Interviewer: What chemical problem does this site pose?

Designer: On this VCBS repeat-containing protein from Rhodobacterales, an antibody must cover aromatic side chains on strands while accommodating loops that mix hydrophobic and charged residues. None of these binders has been made or tested, so structures and outcomes alike are predictions.

Interviewer: The target sequence is: MRRFALPALMLATTPALADMVGQPLATDLNGDRRAEVFTLQHNGDGSADLSITDTGGRGILAQDIAWIGGPGQEPELGLAPNGSVTLTSKNDSVGRNRWFLTLTIAWRDNAYRVAGYTYTWYDTLDLAAYGVCDINLLTGRGTARIGDAAAQPVTVPRGAPAVTDWKEAAFRLPPACQG

The starting antibody Fv is: VH: EVQLVQSGAEVKKPGASVKVSCKASGYTSTIEYMYWVRQAPGQGLEWIGEIFSLTGKANFNEKFKSRATLTVDTSTSTAYLELSSLRSEDTAVYYCARGGDTDYWGQGTLVTVSS VL: DIQMTQSPSSLSASVGDRVTITCKASQNIDDELAWFQQKPGKAPKGLIRSASELVSGVPSRFSGSGSGTDFTLTISSLQPEDFATYYCQQQYKDPWTFGQGTKVEIK

The two are predicted to dock like this:
Amino acid sequence: MRRFALPALMLATTPALADMVGQPLATDLNGDRRAEVFTLQHNGDGSADLSITDTGGRGILAQDIAWIGGPGQEPELGLAPNGSVTLTSKNDSVGRNRWFLTLTIAWRDNAYRVAGYTYTWYDTLDLAAYGVCDINLLTGRGTARIGDAAAQPVTVPRGAPAVTDWKEAAFRLPPACQG
Amino acid sequence: EVQLVQSGAEVKKPGASVKVSCKASGYTSTIEYMYWVRQAPGQGLEWIGEIFSLTGKANFNEKFKSRATLTVDTSTSTAYLELSSLRSEDTAVYYCARGGDTDYWGQGTLVTVSS
Amino acid sequence: DIQMTQSPSSLSASVGDRVTITCKASQNIDDELAWFQQKPGKAPKGLIRSASELVSGVPSRFSGSGSGTDFTLTISSLQPEDFATYYCQQQYKDPWTFGQGTKVEIK
Repeated sequence: MRRFALPALMLATTPALADMVGQPLATDLNGDRRAEVFTLQHNGDGSADLSITDTGGRGILAQDIAWIGGPGQEPELGLAPNGSVTLTSKNDSVGRNRWFLTLTIAWRDNAYRVAGYTYTWYDTLDLAAYGVCDINLLTGRGTARIGDAAAQPVTVPRGAPAVTDWKEAAFRLPPACQG
Repeated sequence: EVQLVQSGAEVKKPGASVKVSCKASGYTSTIEYMYWVRQAPGQGLEWIGEIFSLTGKANFNEKFKSRATLTVDTSTSTAYLELSSLRSEDTAVYYCARGGDTDYWGQGTLVTVSS
Repeated sequence: DIQMTQSPSSLSASVGDRVTITCKASQNIDDELAWFQQKPGKAPKGLIRSASELVSGVPSRFSGSGSGTDFTLTISSLQPEDFATYYCQQQYKDPWTFGQGTKVEIK
């Protein structure tokens, strides 16, 4: 075995504009002084895929990373103040149970990893039923605030998965973050 | 007892902006979720939009999306609606509201838009 | 947007009468419907949430029923303080649209 390239090294083609979700994001996340391009695209099954490509056309494809709730409820890329890339999926317009899931994507151990997440939720009719859970997967620590209660520490298993291993359909809120 | 107290009536010219405030009194944290409704004179009720304070994210009726802004200042327990590029058809009473086990509405703010 | 159609637009009734107001949604909204009462010059007041749940402090003569697209508000024995305009509102999908209102007048 000579060497491994990036774990999910796949040459991703640039998607057509009609297939993109929102706007592409260009930033140097892996620290090589060249911007990567982050693109969300429809995959036809109610999810978005994340494509990350460099200027040489090399990159990865993280399939099914985020839920698409339909028009007006599409996931969105962003840039955190510390330079990390964020990916937010949501239900903010249908039913009583509204929520936002924001992944923080960082370069670690030669891979793009989900370094943490923030989950925010509320009930539009039970105004005591809301919360925020903020988890650092690199450390396995975070905080949860349920309703008006003071924020409490949360411990979860350490492990920041590669973006290619994050599937929103498999995401489960830690019990300590549940009201 | 929670009360929602709104700012006073306003008279505006077409093309101006208005900012209506809605202060929660008698409470510590109940403005996490708020929505806004308006009622033109002699007309029915029209939902404008909503805001969740922990994220600062607002959703709007598409009719208002290009001209409306919703904000919350949690330090003062005050929500704001700003509506720009006012027209005569924006003349209405504007209400802030939040649902729940007990229904809370502000007293209303009349905004009159006339030349 | 989900359209809400109330019937009737107005009615006249006597104290003690049973009053029924209907609301029809243009698509399924499950049970996510609220009923409001509004008196002249006042903010709306919530009566019913989730189609049939009575809001705290509302007299038991008010009741709501229905699911899907067809909903009903009933006042079992009309009182003098009940003359007002009544609105339904769907809370299933943004924007939360209202019916056009039903004015209840005392004979």

How are the residues named?

Designer: H: and L: mark the antibody's heavy and light chains, and target residues have no prefix. Numbering runs sequentially along each chain.

Interviewer: What happens with H:Phe52→Tyr and H:Lys57→Asn?

Designer: Both sit in CDR-H2, where H:Phe52 rests against Tyr122 and Tyr130, and H:Lys57 against Phe100. The pair ranks higher and is carried forward. H:Tyr52 keeps only Tyr122, while H:Asn57 holds Phe100 and adds a hydrogen bond to Asp92. That bond may help, though neither mutation is tried alone.

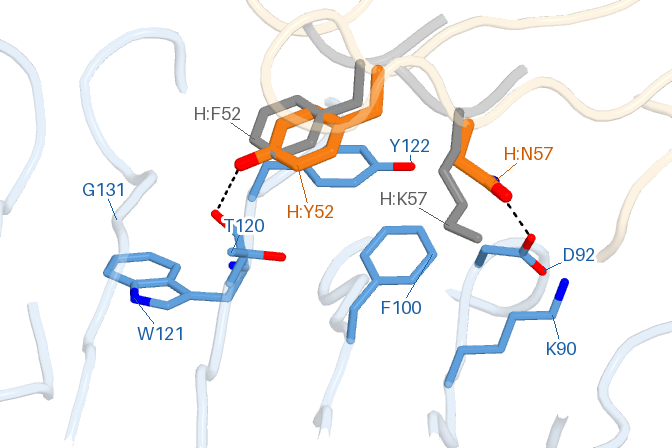
H:Phe52→Tyr and H:Lys57→Asn near Asp92, Phe100 and Tyr122, with old side chains gray, new ones orange and target residues blue. Dashes in these pictures mark polar contacts in a single prediction; the description keeps to bonds found in a majority of the models.

Interviewer: And H:Tyr104→Val with L:Tyr92→Gln?

Designer: H:Tyr104 in CDR-H3 touches Leu127, and L:Tyr92 in CDR-L3 shares a backbone hydrogen bond with Gly95. The result is a large predicted loss. H:Val104 makes no lasting contact, although L:Gln92 keeps the backbone bond. H:Asn59 also loses its bonds to Asp92, and L:Glu32 leaves Gly95. Either ring may help seat the wider interface.

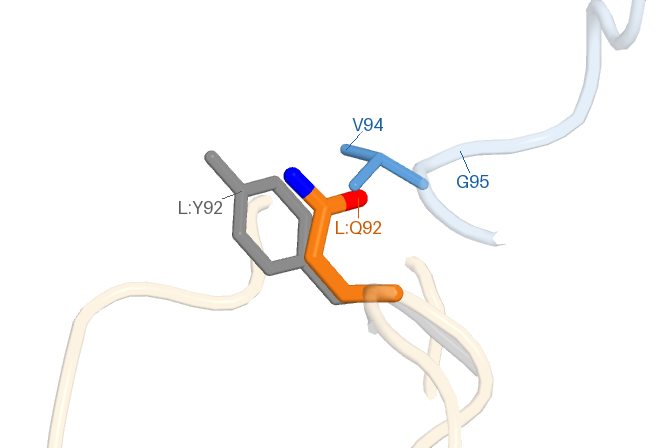
L:Tyr92→Gln beside Val94 and Gly95.

Interviewer: What about L:Lys93→Trp and L:Asp94→Asn?

Designer: L:Lys93 grazes Ser93 and Val94. L:Asp94 lies against Ser93, bonds to it backbone to backbone, and forms a salt bridge with Arg98. This trial ranks lower. L:Trp93 meets Val94 and L:Asn94 keeps Ser93, but the bridge disappears and L:Trp96 leaves Thr124. The bulky new tryptophan might disturb CDR-L3, but the effects cannot be separated.

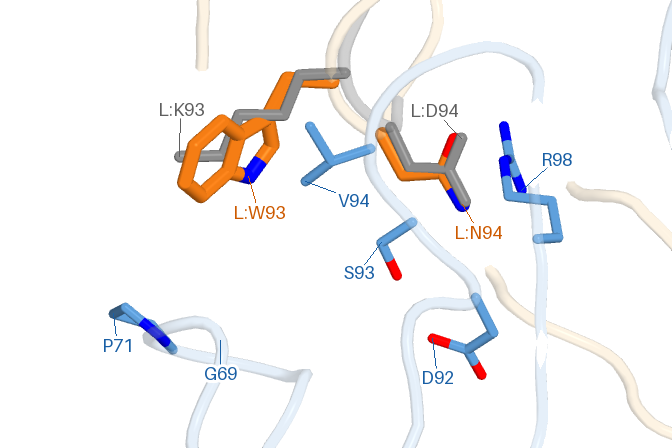
L:Lys93→Trp and L:Asp94→Asn with Ser93, Val94 and Arg98.

Interviewer: How do H:Arg98→Leu and L:Trp96→Thr fare?

Designer: H:Arg98 hydrogen-bonds to the Thr124 backbone and touches Leu127, while L:Trp96 leans on Thr124. Replacing both is predicted to be very harmful. The antibody can no longer be placed reliably, so its new contacts are unknown. Plausibly, this target loop needs support from at least one of these large side chains.

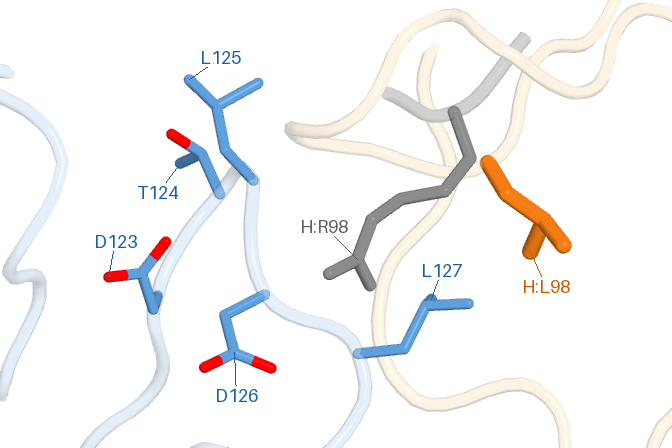
H:Arg98→Leu, overlaid on the earlier design's pose, near Thr124 and Leu127.

Interviewer: What of H:Tyr52→Phe, H:Thr55→Ile, H:Gly99→Thr and H:Asp101→Glu together?

Designer: H:Tyr52 touches Tyr122, and H:Thr55 touches Phe100 and Thr120. In CDR-H3, H:Gly99 only brushes Thr124, Leu125 and Leu127, and H:Asp101 skims Leu125. A predicted gain makes this the best design so far. H:Phe52 spans Thr120, Tyr122 and Tyr130, H:Ile55 covers Phe100, and H:Glu101 has no stable partner. H:Thr99 bonds to the Thr124 backbone and meets Leu125. Better nonpolar packing and the new bond could both contribute.

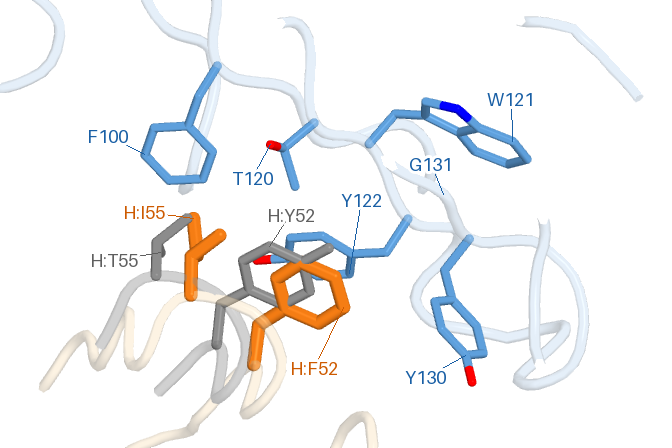
H:Tyr52→Phe and H:Thr55→Ile among Phe100, Thr120, Tyr122 and Tyr130.

Interviewer: And H:Asn57→Lys with L:Glu32→Tyr?

Designer: In this model H:Asn57 touches just Phe100, and L:Glu32 in CDR-L1 touches Gly95. The pair ranks lower. H:Lys57 keeps Phe100 and L:Tyr32 reaches both Gly95 and Arg96, while H:Phe52 slips off Thr120. These contacts do not clearly explain the loss.

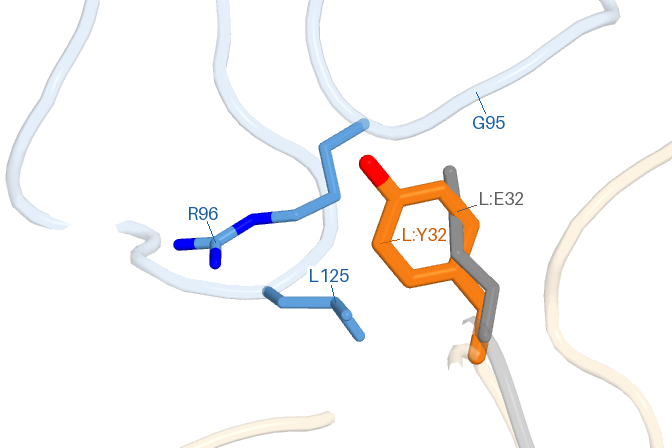
L:Glu32→Tyr near Gly95, Arg96 and Leu125.

Interviewer: What comes of H:Glu32→Pro and L:Glu32→Leu?

Designer: H:Glu32 in CDR-H1 contacts and hydrogen-bonds to Tyr130, close to the similarly charged Asp148. L:Glu32 still lies on Gly95. The design ranks higher, and both mutations stay. H:Pro32 fits against Leu127 and Tyr130, and L:Leu32 against Gly95 and Arg96. Relief of charge repulsion and added nonpolar contact may outweigh the lost hydrogen bond.

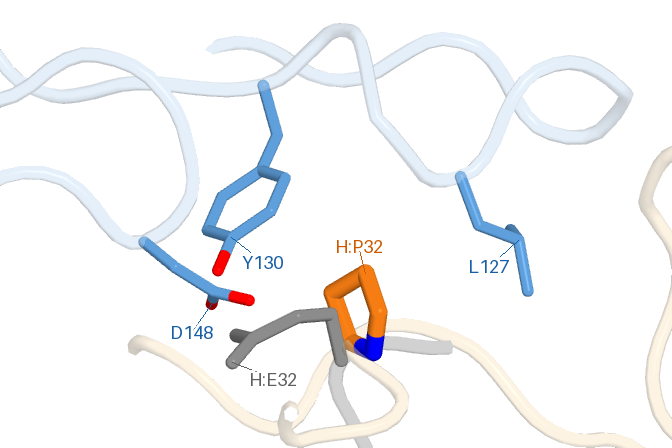
H:Glu32→Pro with Leu127, Tyr130 and Asp148.

Interviewer: How about H:Thr30→Pro, H:Glu50→Asp, H:Phe52→Met and H:Asn57→Ile?

Designer: H:Thr30 hydrogen-bonds to Asp148, H:Glu50 forms a salt bridge with Arg98, H:Phe52 covers Thr120 and Tyr122, and H:Asn57 bonds to Asp92 while touching Phe100. The predicted loss is large. H:Met52 finds Tyr122 and Tyr130, and H:Ile57 keeps Phe100, but those polar links all vanish. Aspartate is probably too short for the bridge, and the proline and isoleucine side chains cannot hydrogen-bond.

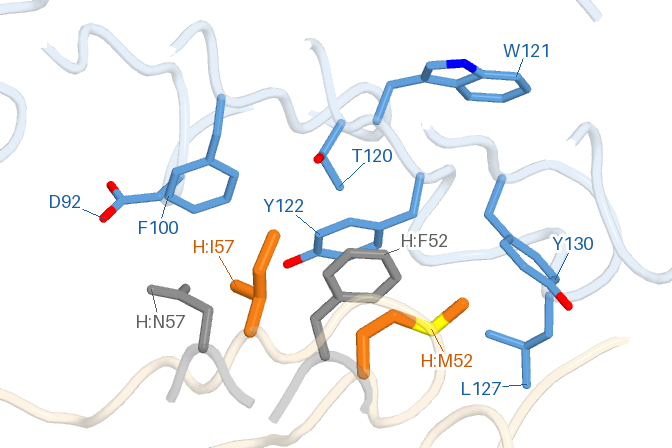
H:Phe52→Met and H:Asn57→Ile near Asp92, Phe100, Tyr122 and Tyr130.

Interviewer: And H:Tyr33→Ile with L:Tyr92→Arg?

Designer: H:Tyr33 nestles among Tyr122, Thr124 and Leu127, while L:Tyr92 covers Val94 and bonds to the Gly95 backbone. This ranks far lower than the best design so far. H:Ile33 trades Thr124 for Tyr130, and L:Arg92 holds Gly95 but leaves Val94. Neighboring contacts rearrange, and H:Thr30 loses Asp148. The rings' shapes may matter, as may the added positive charge near Arg96.

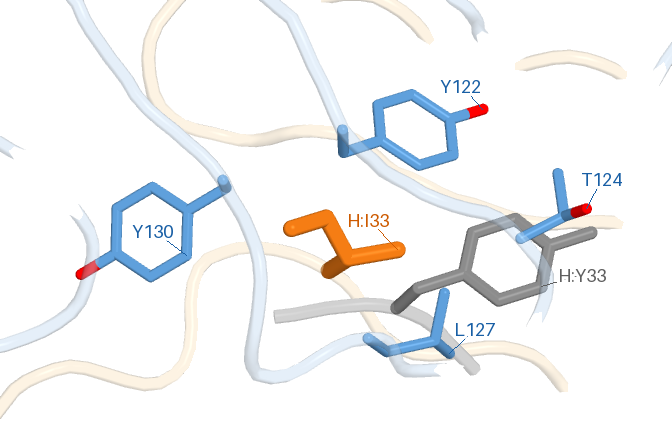
H:Tyr33→Ile among Tyr122, Thr124, Leu127 and Tyr130.

Interviewer: What happens with H:Ile31→Gln, H:Tyr33→Gly, L:Arg49→Lys and L:Asp94→Ser?

Designer: H:Ile31 has no regular partner, and the framework residue L:Arg49 bonds to the Leu125 backbone near the like-charged Arg96. H:Tyr33 and L:Asp94 sit as before. The combination is predicted to be harmful. H:Gln31 gains Tyr130, and L:Ser94 replaces the Arg98 bridge with a hydrogen bond, but H:Gly33 and L:Lys49 fall out of contact. Those vacancies are a likely cause.

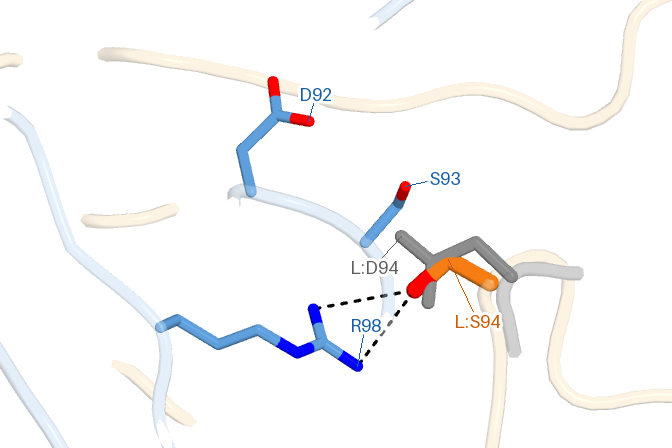
L:Asp94→Ser beside Asp92, Ser93 and Arg98.

Interviewer: What about H:Thr30→Ser, H:Ile31→Phe, H:Gly56→Asn and L:Asp94→Thr?

Designer: H:Thr30 bonds to Asp148 and L:Asp94 engages Ser93 and Arg98, while the other two lack lasting contacts. The set is predicted to be harmless, ranking about level, and is not kept. H:Ser30 preserves the bond, presumably through its hydroxyl, and H:Phe31 and H:Asn56 remain unengaged. L:Thr94 keeps Ser93 without the salt bridge, suggesting that this bridge is dispensable.

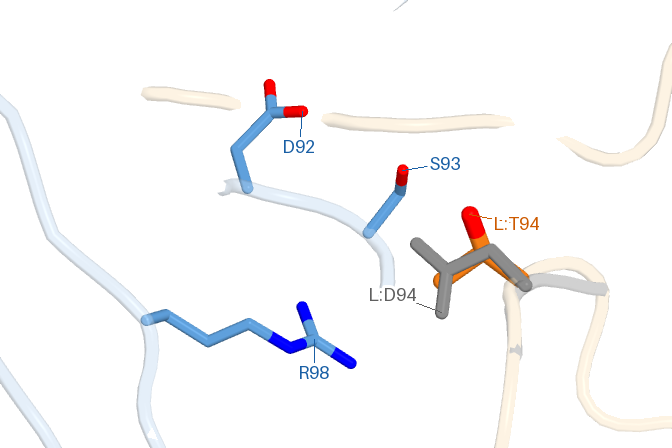
L:Asp94→Thr beside Asp92, Ser93 and Arg98.

Interviewer: And H:Asn57→Glu with L:Lys93→Glu?

Designer: H:Asn57 bonds to Asp92 and touches Phe100, and L:Lys93 rests on Val94. Here there is a predicted loss. Both glutamates retain the packing, but the Asp92 bond goes. Placing an acid near that aspartate probably adds repulsion.

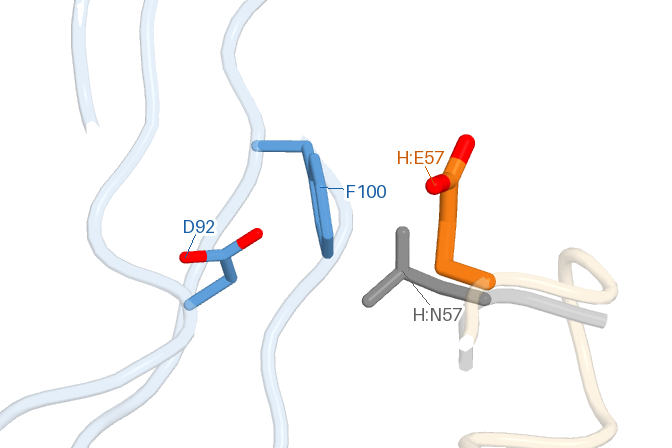
H:Asn57→Glu with Asp92 and Phe100.

Interviewer: How do L:Lys93→Ile and L:Asp94→Val fare?

Designer: The lysine touches Val94, and the aspartate engages Ser93 and Arg98. The ranking is essentially unchanged, so the best design so far stands. L:Ile93 keeps Val94, and L:Val94 keeps its packing and backbone bond with Ser93. The bridge is again absent, so backbone pairing seems to matter more here than charge.

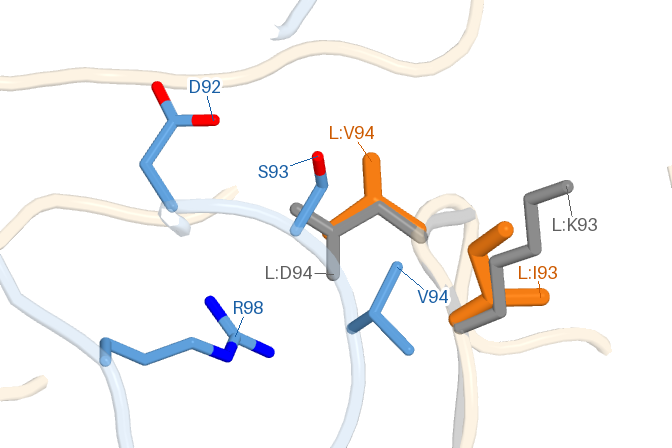
L:Lys93→Ile and L:Asp94→Val near Ser93, Val94 and Arg98.

Interviewer: What of H:Ser29→Thr and H:Phe52→Asp?

Designer: H:Ser29 grazes Asp148, and H:Phe52 lies across Thr120 and Tyr122. The pair ranks much lower. H:Thr29 has no firm contact, H:Asp52 retains only Tyr122, and H:Leu54 shifts from Val132 onto Thr120 and Tyr122. Burying a carboxylate against this aromatic surface is probably costly.

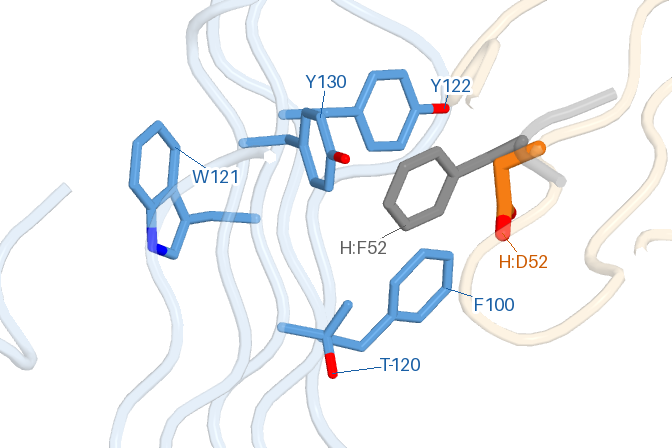
H:Phe52→Asp among Phe100, Thr120, Tyr122 and Tyr130.

Interviewer: Which design is best overall?

Designer: The one carrying H:Glu32→Pro, H:Thr55→Ile, H:Lys57→Asn, H:Gly99→Thr, H:Asp101→Glu and L:Glu32→Leu, with H:Phe52 restored. It ranks far higher than the start, and its interface is confidently predicted.

Its sequence is: VH: EVQLVQSGAEVKKPGASVKVSCKASGYTSTIPYMYWVRQAPGQGLEWIGEIFSLIGNANFNEKFKSRATLTVDTSTSTAYLELSSLRSEDTAVYYCARTGETDYWGQGTLVTVSS VL: DIQMTQSPSSLSASVGDRVTITCKASQNIDDLLAWFQQKPGKAPKGLIRSASELVSGVPSRFSGSGSGTDFTLTISSLQPEDFATYYCQQQYKDPWTFGQGTKVEIK

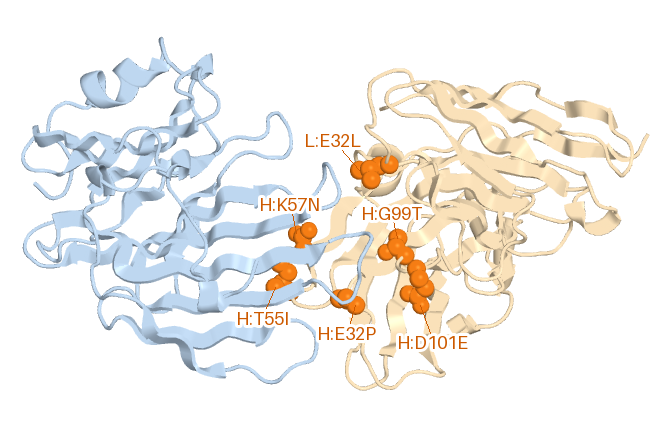
The whole final complex, with the target pale blue, the binder pale orange and side chains that differ from the start as orange spheres.

Interviewer: So what does this target want from a binder?

Designer: The mutations come in groups, so individual roles are inferred. The predictions favor rings at H:33 and H:52 against Tyr122, flanked by nonpolar H:Pro32, H:Leu54 and H:Ile55. Around them they favor matched polar partners: a hydroxyl at H:30 for Asp148, H:Glu50 for Arg98, H:Asn57 and H:Asn59 for Asp92, and H:Thr99 for the Thr124 backbone. Against the target's loops they favor L:Leu32 and retaining H:Arg98, H:Tyr104, L:Tyr92 and L:Trp96, whereas L:94 tolerates threonine or valine with its backbone bond intact. They disfavor acids at H:32, H:52 and H:57, and combinations that strip away the interface's aromatic rings or several polar links at once.